# Fitting a minibinder to a heme NO-binding domain

The surface this binder covers runs from an exposed, charged rim, across a helical face, and into a pocket lined with aromatic and aliphatic side chains. It belongs to a bacterial heme NO-binding domain-containing protein.

Target sequence: MYGLVNKAVRDLVCATQGEDVWEEIVELAGIDEDTFISMRPYPDELTYKLVAAASERLQLPAAAILTLFGEHWTKFTAREGYGDLIRGSGDSVEEFLGNLDAMHARVAMSFPELRPPSFRVERGDEGLLLHYMSEREGLAPMVVGLLTGLGAHFKEEVEVTQVKSRAEHGHDVFLVRTRAASTT

The binder has 91 residues. Its first helix lies along the rim, its second crosses the face, and its fourth carries the C-terminus into the pocket.

Starting binder: DEEIERIMRRVERMLRRELDRDIRELEEREEDDDDDDDDEERRIDYEELERDLNPFLDILRVILEFLNENGLGSPANNPEFLIFLMPFLQL

Structure prediction before any mutation:
């Protein structure tokens, strides 16, 4: 994964626990890197080691750590002046998700080495069904966090429920329900 | 095309600021090391860092072109939204 993903992990830990806890997590992970170049690709194993070490040190399940990172990503990438971060990028989370799979297909054509996932969307009775298929395992909880955080870009509250798991059904399926956020 | 190039110049400036921050962090760590810093193992390869930028920009350009072609408004006015999308490409 790109170093900016690992920097977001560092930022979350430093912001919530302090730099001393981050240093302990790096030592526990057994990695040589304690700083990252945002635009440099790193082995996926580095990210998995960080998550496992954070899980052990903070006494939280790895899935909870991944969901927190997904949610934090919105804050990490947000800057001052992004109150309407997605103004003009679509009218809703549902519209954005409806285009997501085609966007990934376009990127995969030009950059197959990224091995991007598939996010196929279909409308269900209770909301959108998002089919998540990836060569990478164990990242479904981070997808939950990212989808939840996506709501901030559209001024929507996003509820995500996993309705099928990769372990039992070959791929993950999420039920995504949205509603307008309170205007304040 | 001129609007896409304008936006990509904004994106590149933002990423270069991030790269400069990463470089400063690396330089601070090198200065904190003792006499072993004459080893080439610890040297910062600025050319390699520049080479990392181009593939990243190329990915963001493809995303921007897709959004523009599909009428997804003005992600063009928000370069950090392009960066926000990067985890969706890797997971």
């Amino acid at each position: 994964m790109y170093g900016l993903v690992n920097k977001a992990v560092r930022d979350l830990v430093c912001a919530t626990q302090g730099e001393d806890v981050w240093e302990e997590i790096v030592e526990l992970a057994g990695i040589d890197e304690d700083t990252f170049i945002s635009m440099r690709p790193y082995p996926d194993e580095l990210t998995y080691k960080l998550v496992a070490a954070a899980s052990e040190r903070l006494q939280l399940p790895a899935a909870a750590i991944l969901t927190l990172f997904g949610e934090h990503w919105t804050k990490f990438t947000a800057r001052e002046g992004y109150g309407d971060l997605i103004r003009g990028s679509g009218d809703s989370v549902e519209e954005f998700l409806g285009n997501l799979d085609a966007m990934h297909a376009r990127v995969a054509m030009s950059f197959p080495e990224l091995r991007p996932p598939s996010f196929r969307v279909e409308r269900g009775d209770e909301g959108l069904l998002l089919h998540y298929m990836s060569e990478r395992e164990g990242l479904a909880p981070m997808v939950v966090g990212l989808l939840t955080g996506l709501g901030a870009h559209f001024k929507e509250e996003v509820e995500v429920t996993q309705v099928k798991s990769r372990a039992e059904h070959g791929h993950d399926v999420f039920l995504v329900r949205t509603r307008a956020a309170s205007t304040t | 095309d001129e609007e896409i190039e304008r936006i990509m110049r904004r994106v590149e400036r933002m990423l270069r600021r991030e790269l400069d921050r990463d470089i400063r962090e690396l330089e601070e760590r090198e200065e904190d090391d003792d006499d072993d810093d004459d080893d080439e193992e610890r040297r910062i390869d600025y050319e390699e860092l520049e080479r990392d930028l181009n593939p990243f920009l190329d990915i963001l350009r493809v995303i921007l072109e897709f959004l523009n072609e599909n009428g997804l408004g003005s992600p063009a006015n928000n370069p950090e939204f392009l960066i926000f999308l990067m985890p969706f490409l890797q997971l």

Each candidate makes one or two replacements in the binder and is compared with the running best. All structures and binding changes here come from a model's predictions, not from measurements.

## The rim and the helical face

Q: To start simply, what do Asp52Asn and Ile63Met together do to affinity for the target?

A: They are predicted to raise it. On helix 2, binder Asp52 forms a salt bridge with target Arg40, whereas the neutral asparagine only brushes target Met39, Arg40 and Pro41. Further along, binder Ile63 hardly reaches target Met103, but the longer methionine settles against it. That added nonpolar contact may outweigh the lost charge pair, though neither replacement is tested alone. Both are carried forward in the new running best.

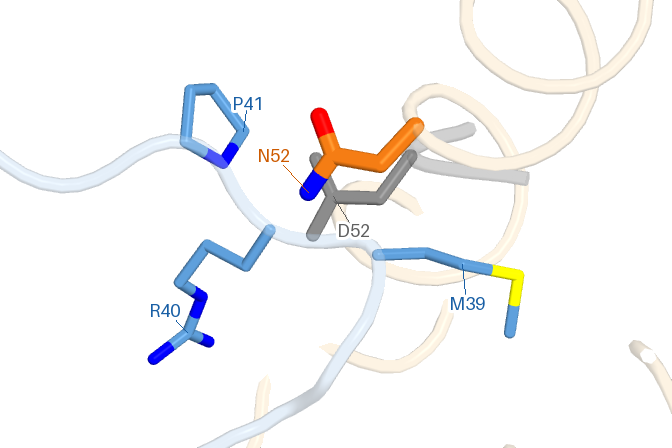
Asp52Asn beside target Met39, Arg40 and Pro41, with the old side chain in gray, the new one in orange and target residues in blue. Dashes in these pictures mark polar contacts in a single prediction; the discussion ignores those that don't recur across predictions.

Q: How is the thermodynamic favorability of binding affected by Glu48Ile and Phe81Leu?

A: In the model, it is essentially unaffected. Binder Glu48 pairs with target Arg40, while isoleucine finds no steady partner. On helix 4, binder Phe81 rests against target Phe96 and His153, and leucine meets target Ile86 instead. Elsewhere, binder Gly73 gains a backbone hydrogen bond with target Gly88, so gains may offset losses. Neither replacement is kept.

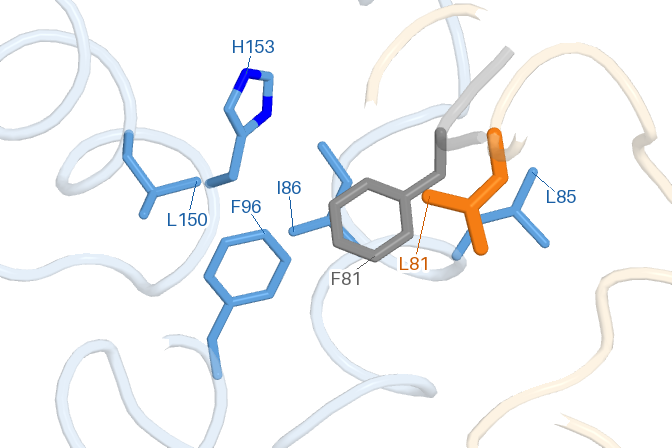
Phe81Leu among target Leu85, Ile86, Phe96, Leu150 and His153.

Q: For the candidate with Leu19Phe and Phe56Met, in which direction does binding move, if at all?

A: Sharply downward: predicted binding is far worse. Both original residues lean on target Met39. The new binder Phe19 keeps that contact and adds target Ile37. Binder Met56 still touches target Tyr2 and Met39 but misses Leu4, and binder Ile59 loses target Tyr2.

These modest changes do not explain so large a drop. A bulkier ring at binder position 19 and a more flexible chain at 56 may fit poorly around target Met39, but their effects cannot be separated. Both are discarded.

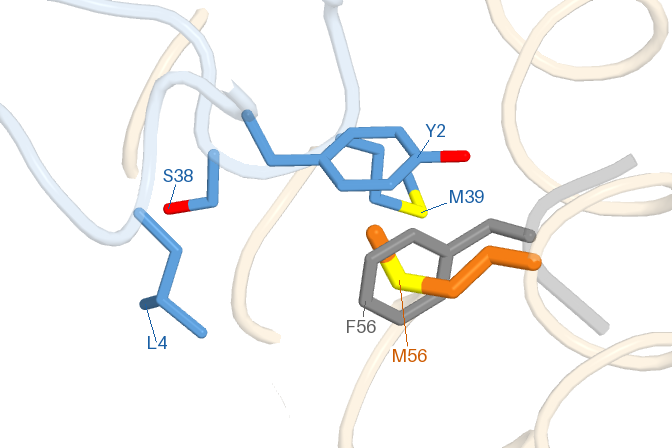
Phe56Met near target Tyr2, Leu4, Ser38 and Met39.

Q: Do Glu65Gln and Glu80Lys weaken binding?

A: No, computed binding looks unaffected. Neutralizing binder Glu65 removes its salt bridge with target Arg106. Meanwhile, binder Lys80 stays against target Tyr82 and forms a salt bridge with the target's own Glu80. One charge pair may simply substitute for another, and the running best stands.

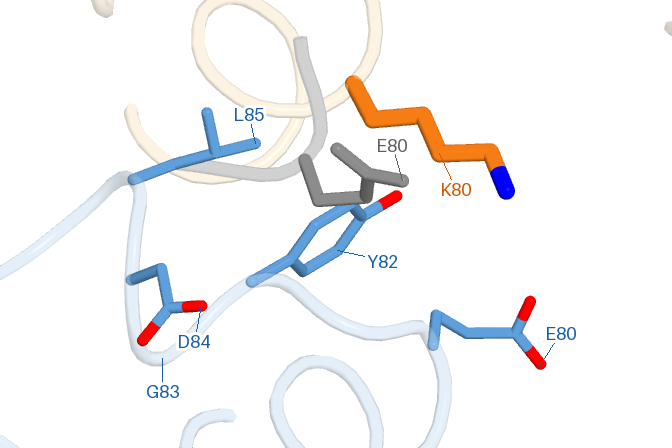
Binder Glu80Lys beside target Glu80, Tyr82 and Asp84.

## The pocket wall and the outer contacts

Q: Relative to the running best, would Phe88Leu and Leu89Val be expected to raise or lower binding?

A: Neither; predicted binding stays about level. Binder Leu88 gives up the ring's contact with target Leu100, but retains target Phe119, Leu146 and a backbone hydrogen bond to His104. Binder Val89 touches target His104 and Val107, just as leucine does. Smaller hydrophobic side chains seem adequate here, but the pair is not adopted.

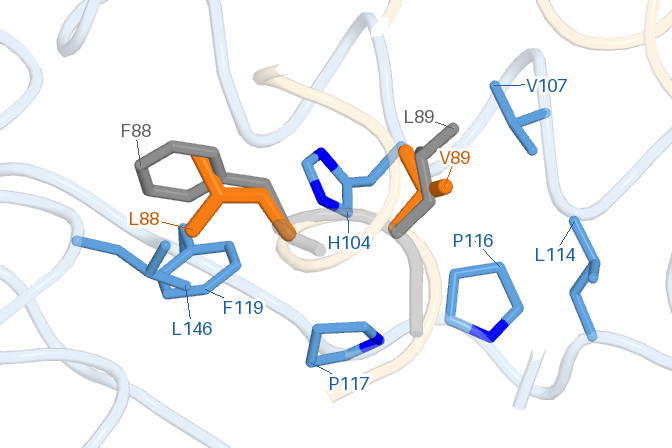
Phe88Leu and Leu89Val with target His104, Val107, Phe119 and Leu146.

Q: What does Phe66Leu do to affinity?

A: It leaves the modelled affinity much as it is. Binder Phe66, on helix 2, lies across target Asn99, Ala102 and Met103. Leucine keeps the latter two, and neighboring binder Leu67 also comes into contact with target Met103. The nonpolar part of this patch stays covered, which may be why the ring is dispensable. The running best keeps Phe66.

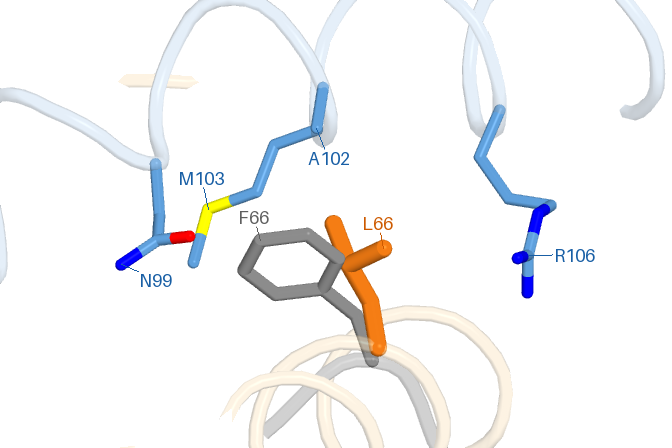
Phe66Leu against target Asn99, Ala102, Met103 and Arg106.

Q: How does Leu26Ser affect the favorability of binding?

A: It goes down in the prediction. On helix 1, binder Leu26 rests on Thr35 in the target's rim loop, which the short, polar serine scarcely reaches. The loss of this hydrophobic cover is a plausible cause, and serine's lower helix propensity could add to it. Leucine stays.

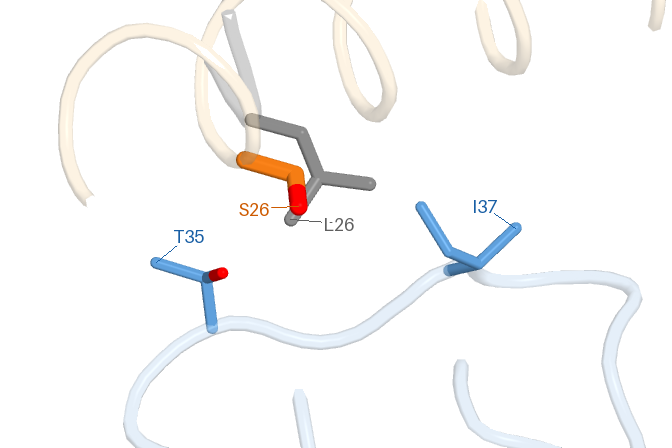
Leu26Ser next to target Thr35 and Ile37.

## The pocket interior

Q: Which way, if either, does binding move with Leu91Tyr?

A: Downward: computed binding deteriorates. Leu91, the binder's last residue, nestles among target Tyr132, Leu139, Met142, Val143 and Leu146, while its backbone hydrogen-bonds to target Tyr132 and Ser134. Tyrosine loses all of this and lies against target Leu114, and the binder's pose shifts. The site probably cannot accommodate a larger ring with a polar tip. The replacement is dropped.

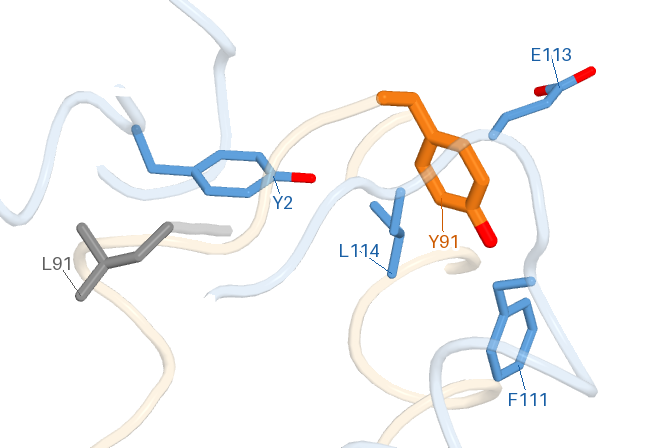
Leu91Tyr, with the old binder laid onto the new pose, near target Tyr2, Phe111, Glu113 and Leu114.

Q: Does Pro87Met weaken binding?

A: No, it is predicted to strengthen it. Binder Pro87, in helix 4, touches target Trp73 and Leu146. Methionine keeps both and extends to target Val5, Phe69 and Met142, apparently filling hydrophobic space that the compact proline leaves empty. It also restores a backbone NH, which generally suits a helix.

New salt bridges on helix 1 may contribute too: binder Arg17 and Arg21 pair with target Glu80, and binder Glu18 with target Arg79. Met87 joins Asn52 and Met63 in the running best.

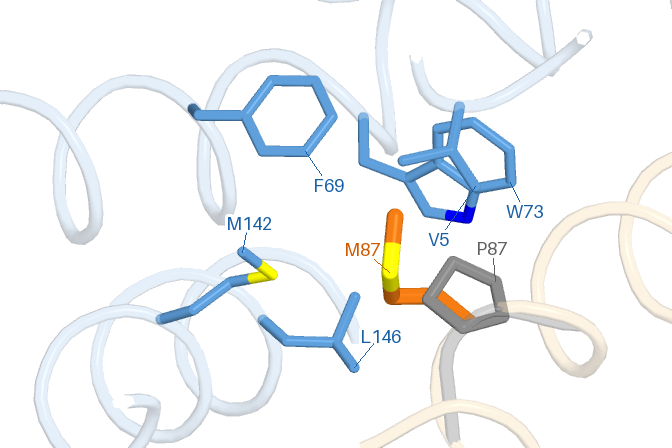
Pro87Met among target Val5, Phe69, Trp73, Met142 and Leu146.

## The pocket's edge and lining

Q: Would Leu72Met be expected to raise or lower binding relative to this running best?

A: Neither; the model suggests little change. On helix 3, binder Leu72 touches target Glu95, Phe96 and Asn99. Methionine exchanges the last of these for target Phe154, seemingly an even trade between similarly sized hydrophobic residues. Leucine is retained.

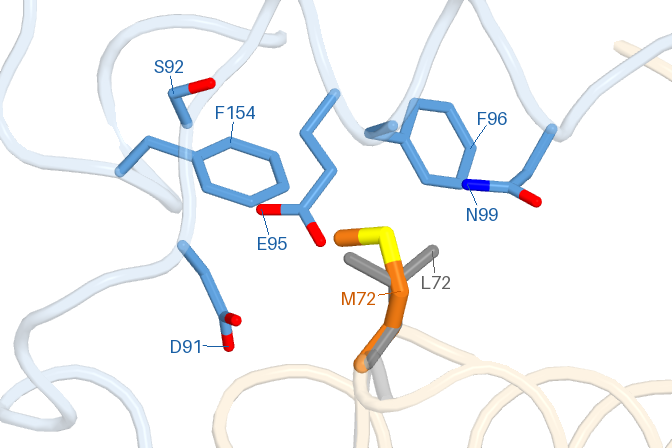
Leu72Met near target Glu95, Phe96, Asn99 and Phe154.

Q: And what does Leu89Pro do to affinity?

A: It leaves predicted affinity about the same. Binder Pro89 keeps target His104 but lets go of target Val107, which binder Met63 picks up. Proline often disrupts helices, but this position lies near the end of helix 4, where the cost may be small. The running best is unchanged.

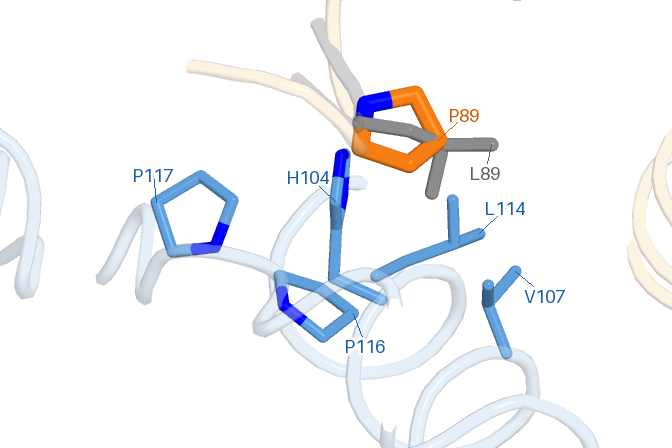
Leu89Pro beside target His104, Val107, Leu114, Pro116 and Pro117.

Q: How is the favorability of binding affected by Phe84Tyr together with Phe88Leu?

A: It is computed to be largely unaffected. Binder Tyr84 preserves the ring's contacts with target Trp73, Thr74, Leu146, Leu150 and His153, and adds hydrogen bonds to the target backbone at Leu146 and Leu150. Binder Leu88 no longer reaches target Leu100, Leu147 or Leu150. A hydroxyl must shed water to enter a pocket, so the new bonds may only repay that cost. Neither replacement goes forward.

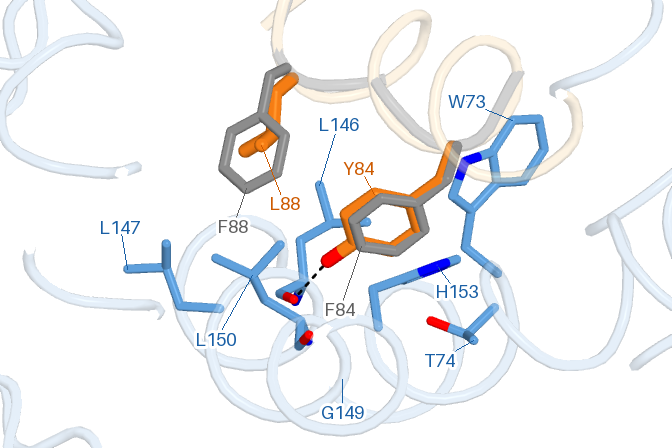
Phe84Tyr and Phe88Leu with target Trp73, Thr74, Leu146, Leu147, Leu150 and His153.

## Along helices 2 and 4

Q: For the Val62Thr candidate, what is the direction of any change in binding?

A: No clear change is predicted. Binder Val62 sits against target Arg106 and Val107, and threonine does the same. The two side chains share a branched shape, which may matter more than polarity beside a partly charged patch. Valine remains.

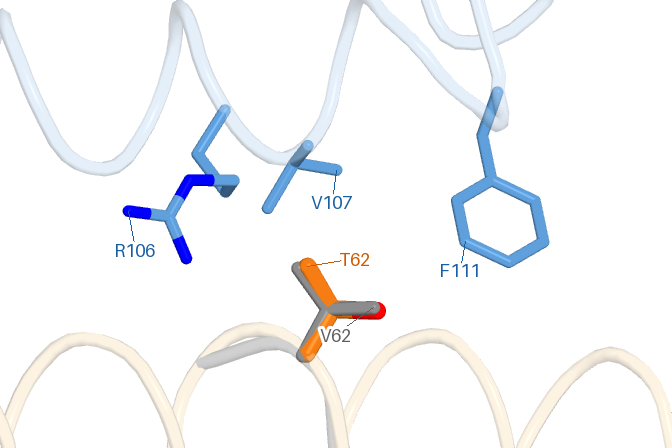
Val62Thr near target Arg106, Val107 and Phe111.

Q: Does Phe88Leu on its own weaken binding?

A: No, modelled binding holds steady. Binder Leu88 keeps target Leu100 and Leu146 while losing Phe119, Leu147 and Leu150. This agrees with both paired candidates containing it: leucine seems to fill enough of the site, and fewer contacts need not mean a worse design. With no gain, Phe88 stays.

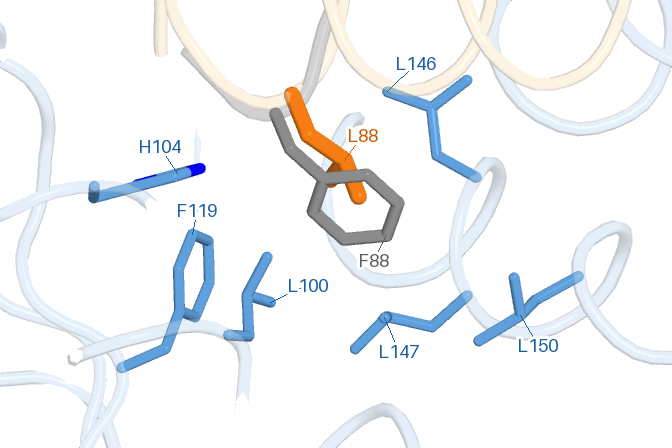
Phe88Leu among target Leu100, His104, Phe119, Leu146, Leu147 and Leu150.

Q: Would Glu48Met and Phe56Leu be expected to raise or lower binding?

A: Neither, according to the prediction. Binder Met48 only grazes target Arg40, so that salt bridge again disappears without evident cost. Binder Leu56 maintains the contacts with target Tyr2 and Met39, suggesting that this position need not be aromatic. Losing the ring is therefore unlikely to be the whole explanation for the Leu19Phe and Phe56Met result. The running best stands.

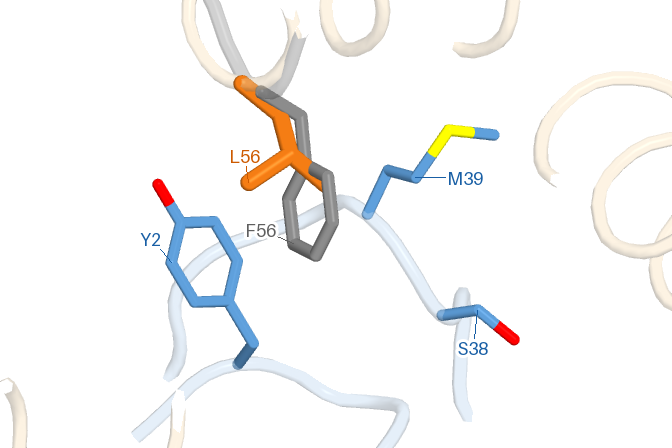
Phe56Leu beside target Tyr2, Ser38 and Met39.

## The whole interface

The best design overall carries Asp52Asn, Ile63Met and Pro87Met. It is predicted to bind better than the start, with a confidently modelled interface.

Final binder: DEEIERIMRRVERMLRRELDRDIRELEEREEDDDDDDDDEERRIDYEELERNLNPFLDILRVMLEFLNENGLGSPANNPEFLIFLMMFLQL

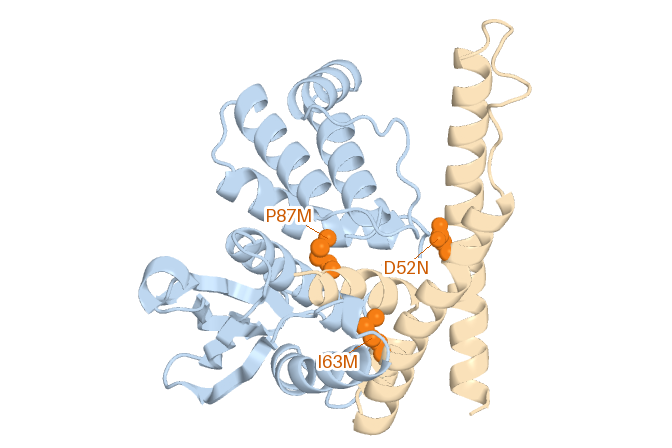
The final complex, with the target in pale blue, the binder in pale orange and the side chains from Asp52Asn, Ile63Met and Pro87Met as orange spheres.

The predictions favor a hydrophobic C-terminal segment shaped to the pocket. Binder position 87 benefits from methionine's reach toward target Val5, Phe69 and Met142, while position 91 suits leucine, with its backbone bonded to target Tyr132 and Ser134. Either phenylalanine or tyrosine serves at binder position 84, and 88 and 89 tolerate smaller nonpolar residues.

Outside the pocket, the predictions favor hydrophobic cover for the target's Thr35 to Met39 loop, supplied by binder Leu19, Leu26 and either phenylalanine or leucine at 56. They also favor binder Met63 against target Met103, in combination with binder Asn52. The salt bridges from binder positions 48, 52 and 65 appear negotiable, although each is removed only alongside another replacement. The binder changes to avoid are serine at 26, tyrosine at 91 and, above all, phenylalanine at 19 together with methionine at 56.